# Mutating an antibody Fv against a CENP-V/GFA domain protein

## Sequences and site

Target, a CENP-V/GFA domain-containing protein from Pseudomonadota: MSDIYQGSCLCTAVRYELQTAPKAVSHCHCSQCRKGHGALFATYGSVPRGALRILEGADYLTEYPSSESVLRAFCARCGSSLFWSRSQGEFADWISVALATLDTPFTPQKHKHIHLDSAVHGYPHT

Starting antibody Fv: VH: EVQLQQSGAELVKPGASVKLSCTSSGFRTQNYYDQWVKQRPEEGLEWIGRIYDSGTFPKYDPKFQGKATITVDTSSNTAYLQLNSLTSEDTALYYCTRGRWILPYVIHYWGQGTLVTVSA VL: DIQMTQSPASLSASVGETVTITCRASGNSDHFLSWFQQKQGKSPQLLVYSSDYLADGVPSRFSGSGSGTQYSLKINSLQPEDFGTYYCQHSSNLSTTFGGGTKLEIK

Folding the sequences together gives this model.
Amino acid sequence: MSDIYQGSCLCTAVRYELQTAPKAVSHCHCSQCRKGHGALFATYGSVPRGALRILEGADYLTEYPSSESVLRAFCARCGSSLFWSRSQGEFADWISVALATLDTPFTPQKHKHIHLDSAVHGYPHT
Amino acid sequence: EVQLQQSGAELVKPGASVKLSCTSSGFRTQNYYDQWVKQRPEEGLEWIGRIYDSGTFPKYDPKFQGKATITVDTSSNTAYLQLNSLTSEDTALYYCTRGRWILPYVIHYWGQGTLVTVSA
Amino acid sequence: DIQMTQSPASLSASVGETVTITCRASGNSDHFLSWFQQKQGKSPQLLVYSSDYLADGVPSRFSGSGSGTQYSLKINSLQPEDFGTYYCQHSSNLSTTFGGGTKLEIK
């Protein structure tokens, strides 16, 4: 049986649920992730798109096309960055979730840092 | 409150083309897929294709490649379905639909349907 | 492409009965399967998505279930307004296909 994971934005207007555990967990140091989150890096895990349920506040979700096929979703009320997705290609059936917005405890068994060449210099990465 | 309003019935001759419209209102300006569905009389539903409401990323069922073209006019919130080289097999009710981008595969909203009749 | 085989094609039942409609997918449809209801002369309406999640406003007597290639829609305690045609749908980036439909008629 798969565990259910719930999450929310800062103002709690957006509430979501994942029907499967997030996979392919990464800590992304690329400049778009840093700027999009106002953070040294962003941590994402991925689920099938159909496993994501928006329980409340879908009208507060705003999507920003950060590149030709990449969409970043955030709460229009509080600004919390929530989701990352592609609009086409083989991974279009997946969606990546900003794991810091989970309310349900989740400890990934595997995770990695990516795009370290773009990382902010002088900060530890653990 | 939310509404998909489709254009009126069409009576057309074989070999002609027709362009159907679907105007959305009451939706937030958040991202949606516009999709089209065909239903012949006394028959089931057939998916034609979808397009992002910005007019990008069209995708079609293989049966409708070359038959159908889906477009969007973002300034008027209107999606279009163009059907070419009409035959009697194209006589059907055509629905426009919408799903949210974040759940792009879920059809949540349906228009009232536009009847296209292809008659010699 | 994923093909959907829906059964039965038609079904007669009385108000108050419980019915089950099934849908078999030619490949894995986990998280991408929906159910729709179409009343005579009306547009279809979403009942269930992601296999078992009820759409807003859908009565709890409807329930979806299944995984992999086999899915069911169960209607407990049929009401007069439940008669019509029901469709399953697989919808993903690669494939979007409706089942053939199940006509539910009053007995």

The site ran from target Pro48 through Arg53 and Glu63 to Leu71, taking in Phe83, Ile95 and the loop residues Ser87, Gln88, Ala92 and Asp93. Numbering is sequential along each chain, not by an antibody scheme. All structures and binding outcomes were computed from modeled complexes, not measured. Each round mutated the baseline, the best design up to that point.

## Heavy-chain loops and the light-chain rim

Round 1 made heavy-chain T29S in CDR-H1, where threonine had no steady target contact. For this variant, predicted binding persisted essentially unchanged, and the baseline stayed. Serine made no steady contact either, suggesting that the missing methyl group mattered little.

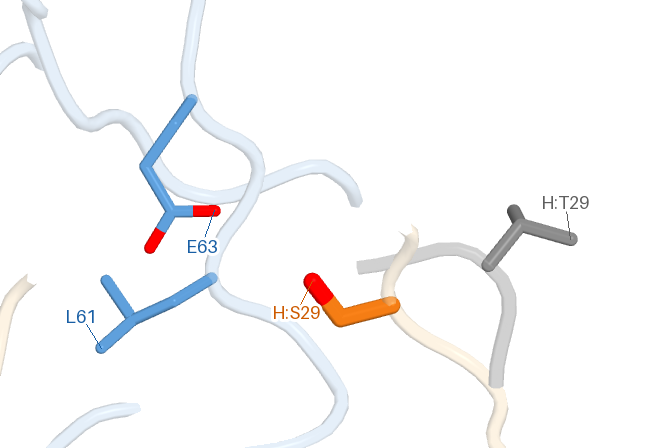
Heavy-chain T29S near target Leu61 and Glu63, with the old side chain gray, the new one orange and target residues blue. Dashes in these pictures mark polar contacts in a single prediction; the text counts only contacts that most of the models share.

Round 2 combined heavy-chain L103M and Y105W (CDR-H3) with light-chain S92M (CDR-L3). The leucine had grazed target Arg49 and Leu52, the tyrosine had hydrogen-bonded to the target Ala92 backbone, and the serine had brushed target Asp93. These changes greatly decreased predicted affinity and were discarded. The binder could not be placed reliably, leaving the cause unresolved.

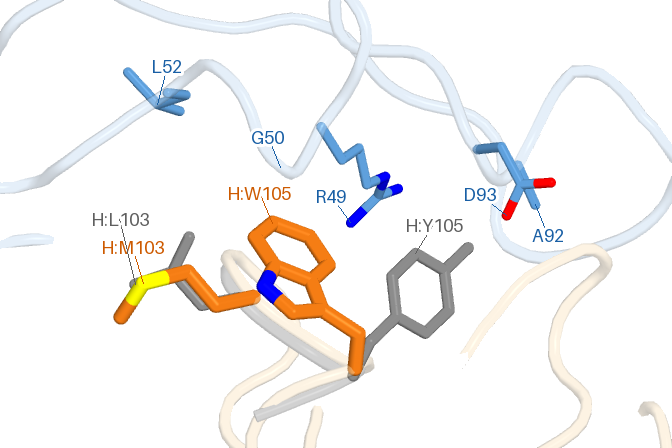
Heavy-chain Y105W and L103M with target Arg49, Gly50, Leu52, Ala92 and Asp93.

Round 3 introduced heavy-chain G55D (CDR-H2) and light-chain H31F (CDR-L1) and S92R. The glycine had lacked steady contact, the histidine had rested on target Pro48, Gly50 and Ala51, and the serine had brushed target Asp93. According to the model, the set likely enhanced binding, and it became the baseline. The phenylalanine kept the histidine's partners and added target Gln19 and Thr20, the arginine formed a salt bridge with target Asp93, and the aspartate grazed target Ser87. Broader nonpolar packing and charge pairing may both have contributed.

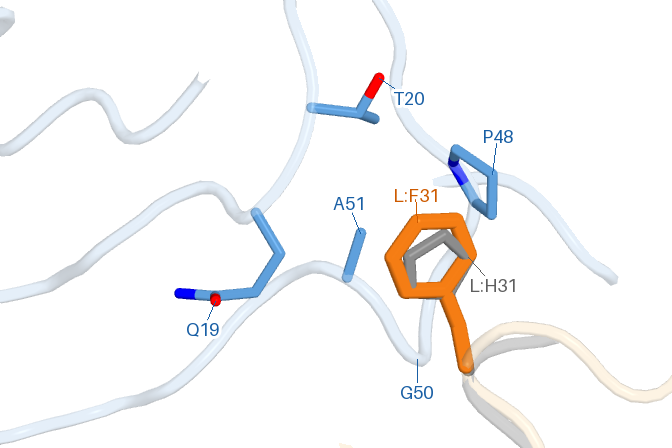
Light-chain H31F with target Gln19, Thr20, Pro48, Gly50 and Ala51.

## CDR-H2 and the patch around target Pro65

Round 4 made heavy-chain S54F, replacing a serine without steady target contact. As a result, predicted affinity was gained, and the mutation was carried forward. The ring lay against target Pro65, Ser69, Leu71 and Ser87, probably burying a partly hydrophobic surface that serine could not reach. Heavy-chain Arg100 also gained a salt bridge with target Glu63.

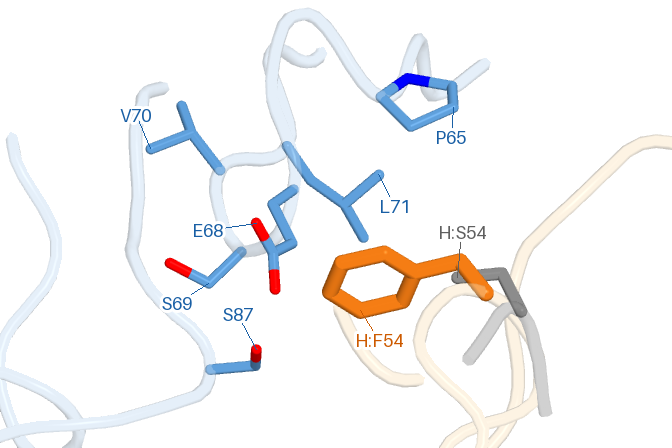
Heavy-chain S54F with target Pro65, Glu68, Ser69, Val70, Leu71 and Ser87.

Round 5 paired heavy-chain F54W with light-chain F31M, replacing the rings over target Pro65 and Pro48, respectively. For this variant, modeled binding deteriorated sharply, so both phenylalanines stayed. Tryptophan retained the same partners, whereas methionine lost target Thr20 and Pro48. Poorer light-chain packing or an awkward fit of the larger indole could have been responsible.

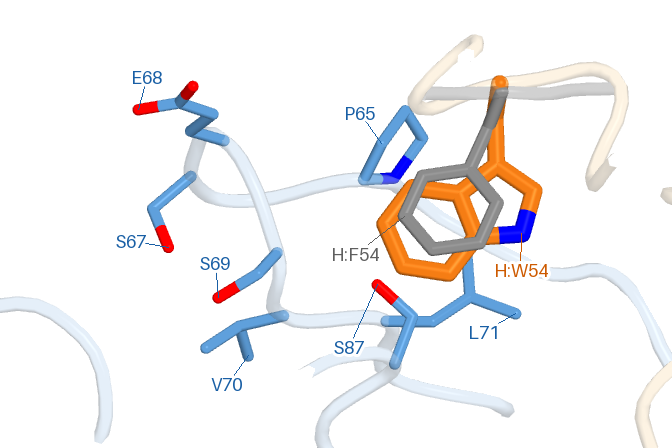
Heavy-chain F54W with target Pro65, Ser67 through Leu71, and Ser87.

## Around target Arg53

Round 6 combined heavy-chain P104R with light-chain S50K and Y53V (CDR-L2). The proline had packed against target Arg49, the serine had hydrogen-bonded to target Gly50 and Arg53, and the tyrosine had lain along that same Arg53. The changes markedly decreased computed affinity and were dropped. No dependable binding orientation emerged, although adding positive charges beside two target arginines was a plausible liability.

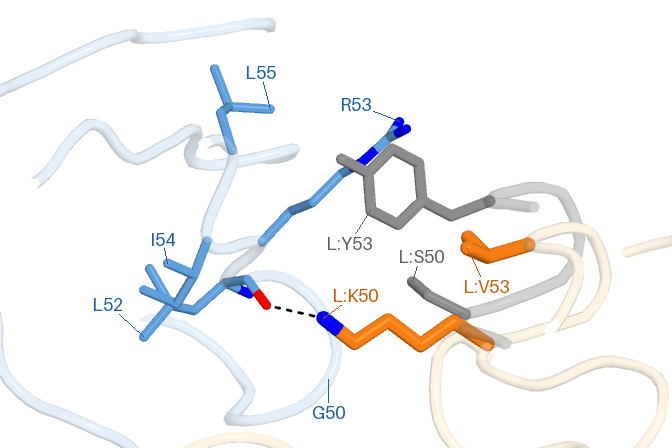
Light-chain S50K and Y53V with target Gly50, Leu52, Arg53, Ile54 and Leu55.

Round 7 made heavy-chain Q30K and light-chain Y53R and R92S. The glutamine had hydrogen-bonded to the backbone of target Asp59 and Leu61, the tyrosine had contacted target Arg53, and the arginine had paired with target Asp93. The model indicated little net effect on binding, and the baseline stood. Lysine made no steady contact, the new arginine packed against target Arg53 despite their like charges, and serine hydrogen-bonded to target Asp93. New backbone hydrogen bonds elsewhere may have offset the losses.

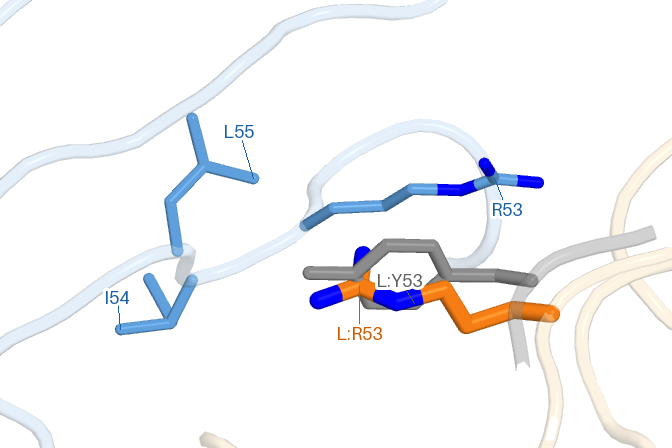
Light-chain Y53R with target Arg53, Ile54 and Leu55.

Round 8 combined heavy-chain F57L with light-chain F32M and Y53R. Heavy-chain Phe57 had skimmed target Gln88, light-chain Phe32 had covered target Pro48 and Asp93, and the tyrosine had contacted target Arg53. Predicted affinity was lost, and none was retained. Leucine packed against target Gln88, and arginine bridged to target Glu17 while remaining near target Arg53. Methionine had no steady contact, making the missing light-chain ring a possible cause.

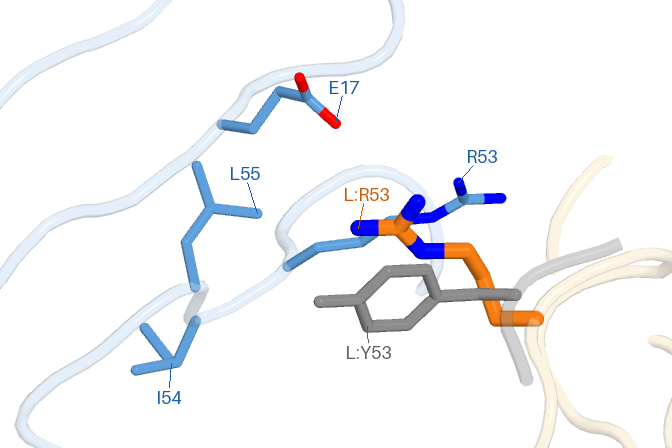
Light-chain Y53R with target Glu17, Arg53, Ile54 and Leu55.

## CDR-H3 and its neighbors

Round 9 introduced heavy-chain F54I and R100Q with light-chain R92I. The phenylalanine had covered the target Pro65 patch, and the arginines had formed salt bridges with target Glu63 and Asp93, respectively. Binding probably deteriorated, by the model's estimate, and the baseline was kept. Heavy-chain Ile54 reached only target Pro65, and both salt bridges disappeared, so reduced packing and lost charge pairing could not be separated.

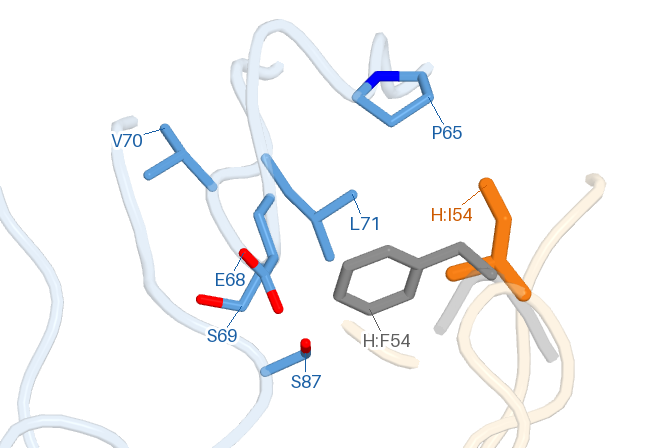
Heavy-chain F54I with target Pro65, Glu68, Ser69, Val70, Leu71 and Ser87.

Round 10 made heavy-chain I102G, removing a side chain that had packed against target Leu61 and Phe83. This change greatly decreased predicted affinity and was not adopted. Glycine only grazed target Arg49 and Leu52. It probably left a hydrophobic recess empty and may also have loosened the loop.

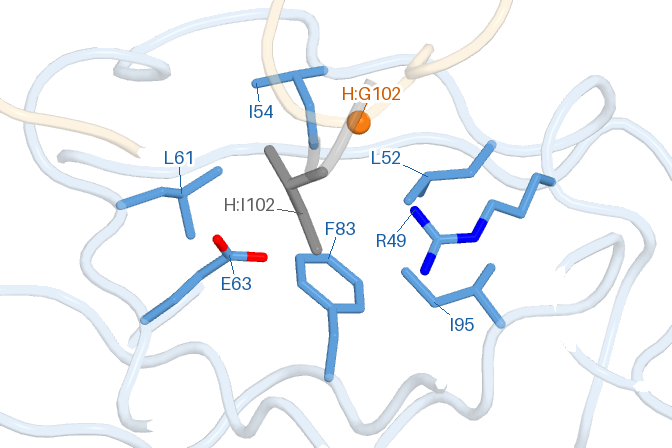
Heavy-chain I102G with target Arg49, Leu52, Ile54, Leu61, Glu63, Phe83 and Ile95.

Round 11 combined heavy-chain I102L and L103R with light-chain N93G. The isoleucine had contacted target Leu61 and Phe83, the leucine had brushed target Ile54, and the asparagine had packed against target Ala92 and made a backbone hydrogen bond to target Asp93. In the model, these mutations likely diminished binding, and they were set aside. The new leucine kept target Leu61 but lost Phe83, arginine found no steady partner, and glycine preserved only the hydrogen bond. The recess may have preferred isoleucine's shape, though this round did not isolate that effect.

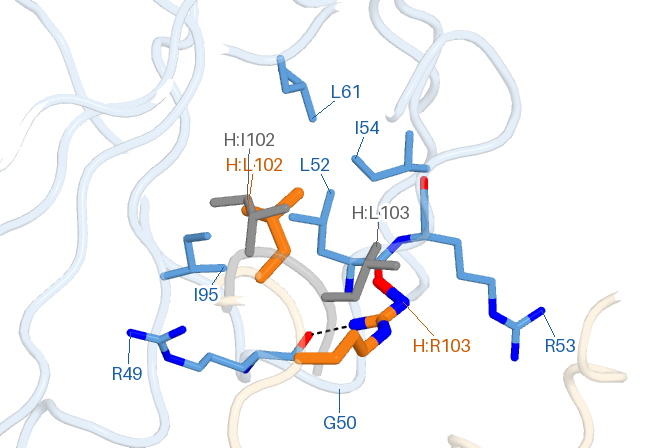
Heavy-chain I102L and L103R with target Arg49, Gly50, Leu52, Arg53, Ile54, Leu61 and Ile95.

## Around target Glu63 and Leu71

Round 12 revisited heavy-chain T29S, with threonine now lightly touching target Thr62 and Glu63. Predicted affinity was neither appreciably gained nor lost, and threonine remained. Serine again had no steady contact, consistent with a peripheral position.

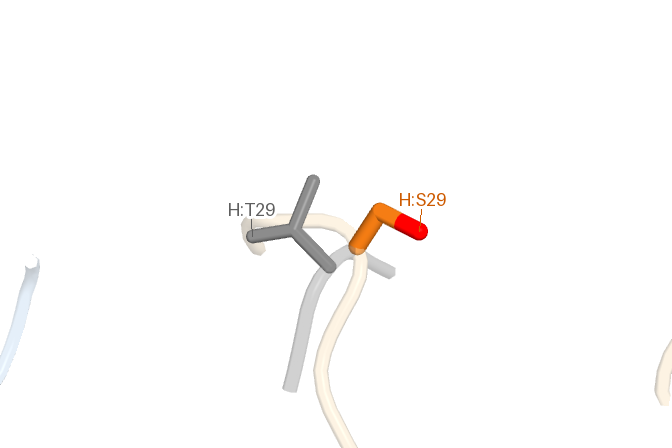
Heavy-chain T29S, with no target residue close enough to be drawn.

Round 13 made heavy-chain T29D and F54Y with light-chain F32L. The threonine had brushed target Thr62 and Glu63, while the phenylalanines had covered the target Pro65 patch and target Pro48 and Asp93, respectively. For this variant, modeled binding deteriorated, leaving the baseline in place. Tyrosine retained only target Ser69 and Leu71, and neither aspartate nor leucine made steady contact. Reduced packing at both aromatic positions was a plausible explanation.

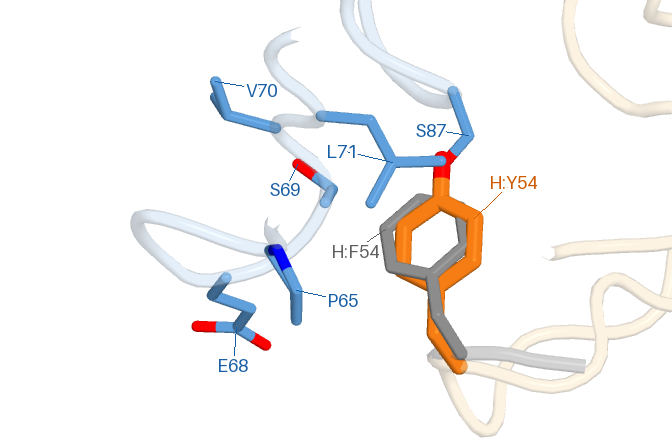
Heavy-chain F54Y with target Pro65, Glu68, Ser69, Val70, Leu71 and Ser87.

Round 14 paired heavy-chain F57D and W101P. The phenylalanine had skimmed target Gln88, while the tryptophan had packed against target Arg49, Glu63, Leu71 and Ser85 and made a backbone hydrogen bond to that arginine. The pair increased predicted affinity and became the baseline. Proline kept the hydrogen bond and the contacts with target Glu63 and Leu71. The new aspartate gained packing and a backbone hydrogen bond with target Gln88, and heavy-chain Asp55 settled against target Ser87 and Gln88. A stiffer CDR-H3 or a closer CDR-H2 fit may have helped.

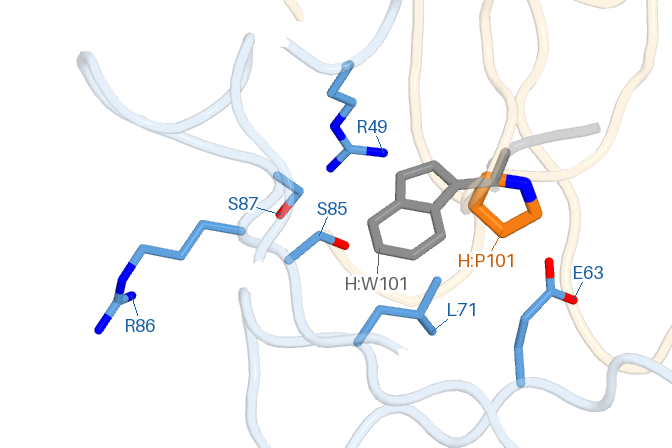
Heavy-chain W101P with target Arg49, Glu63, Leu71, Ser85, Arg86 and Ser87.

## The whole interface

The best design carried heavy-chain S54F, G55D, F57D and W101P with light-chain H31F and S92R. Its interface was modeled confidently, and its predicted binding far exceeded that of the starting Fv.

Final sequence: VH: EVQLQQSGAELVKPGASVKLSCTSSGFRTQNYYDQWVKQRPEEGLEWIGRIYDFDTDPKYDPKFQGKATITVDTSSNTAYLQLNSLTSEDTALYYCTRGRPILPYVIHYWGQGTLVTVSA VL: DIQMTQSPASLSASVGETVTITCRASGNSDFFLSWFQQKQGKSPQLLVYSSDYLADGVPSRFSGSGSGTQYSLKINSLQPEDFGTYYCQHSRNLSTTFGGGTKLEIK

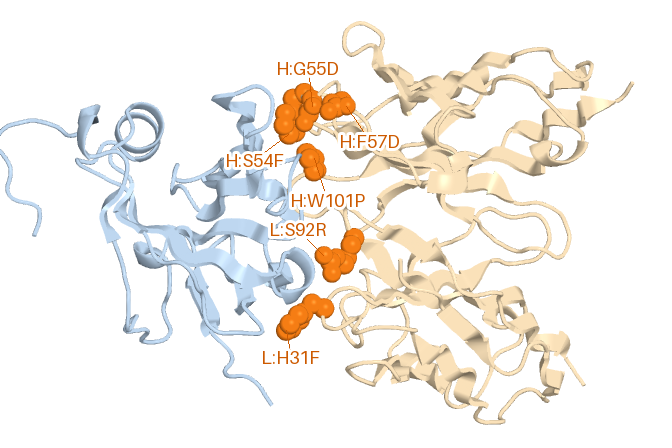
The final complex, with the target pale blue, the binder pale orange and side chains differing from the start as orange spheres.

The predictions favored hydrophobic anchors of particular shapes. Single mutations supported heavy-chain Ile102, in the recess by target Phe83, and heavy-chain Phe54, over target Pro65 and Leu71. Combined mutations pointed to light-chain Phe31 and Phe32 around target Pro48, and to heavy-chain Pro101 with Asp55 and Asp57, the aspartates facing target Ser87 and Gln88.

The favored design also matched charges: heavy-chain Arg100 with target Glu63, light-chain Asp52 with target Arg53, and light-chain Arg92 with target Asp93, although that last pair appeared replaceable. The predictions argued against emptying the recess and, less conclusively, against replacing the three phenylalanines or adding positive charge at heavy-chain 103 and 104 or light-chain 50.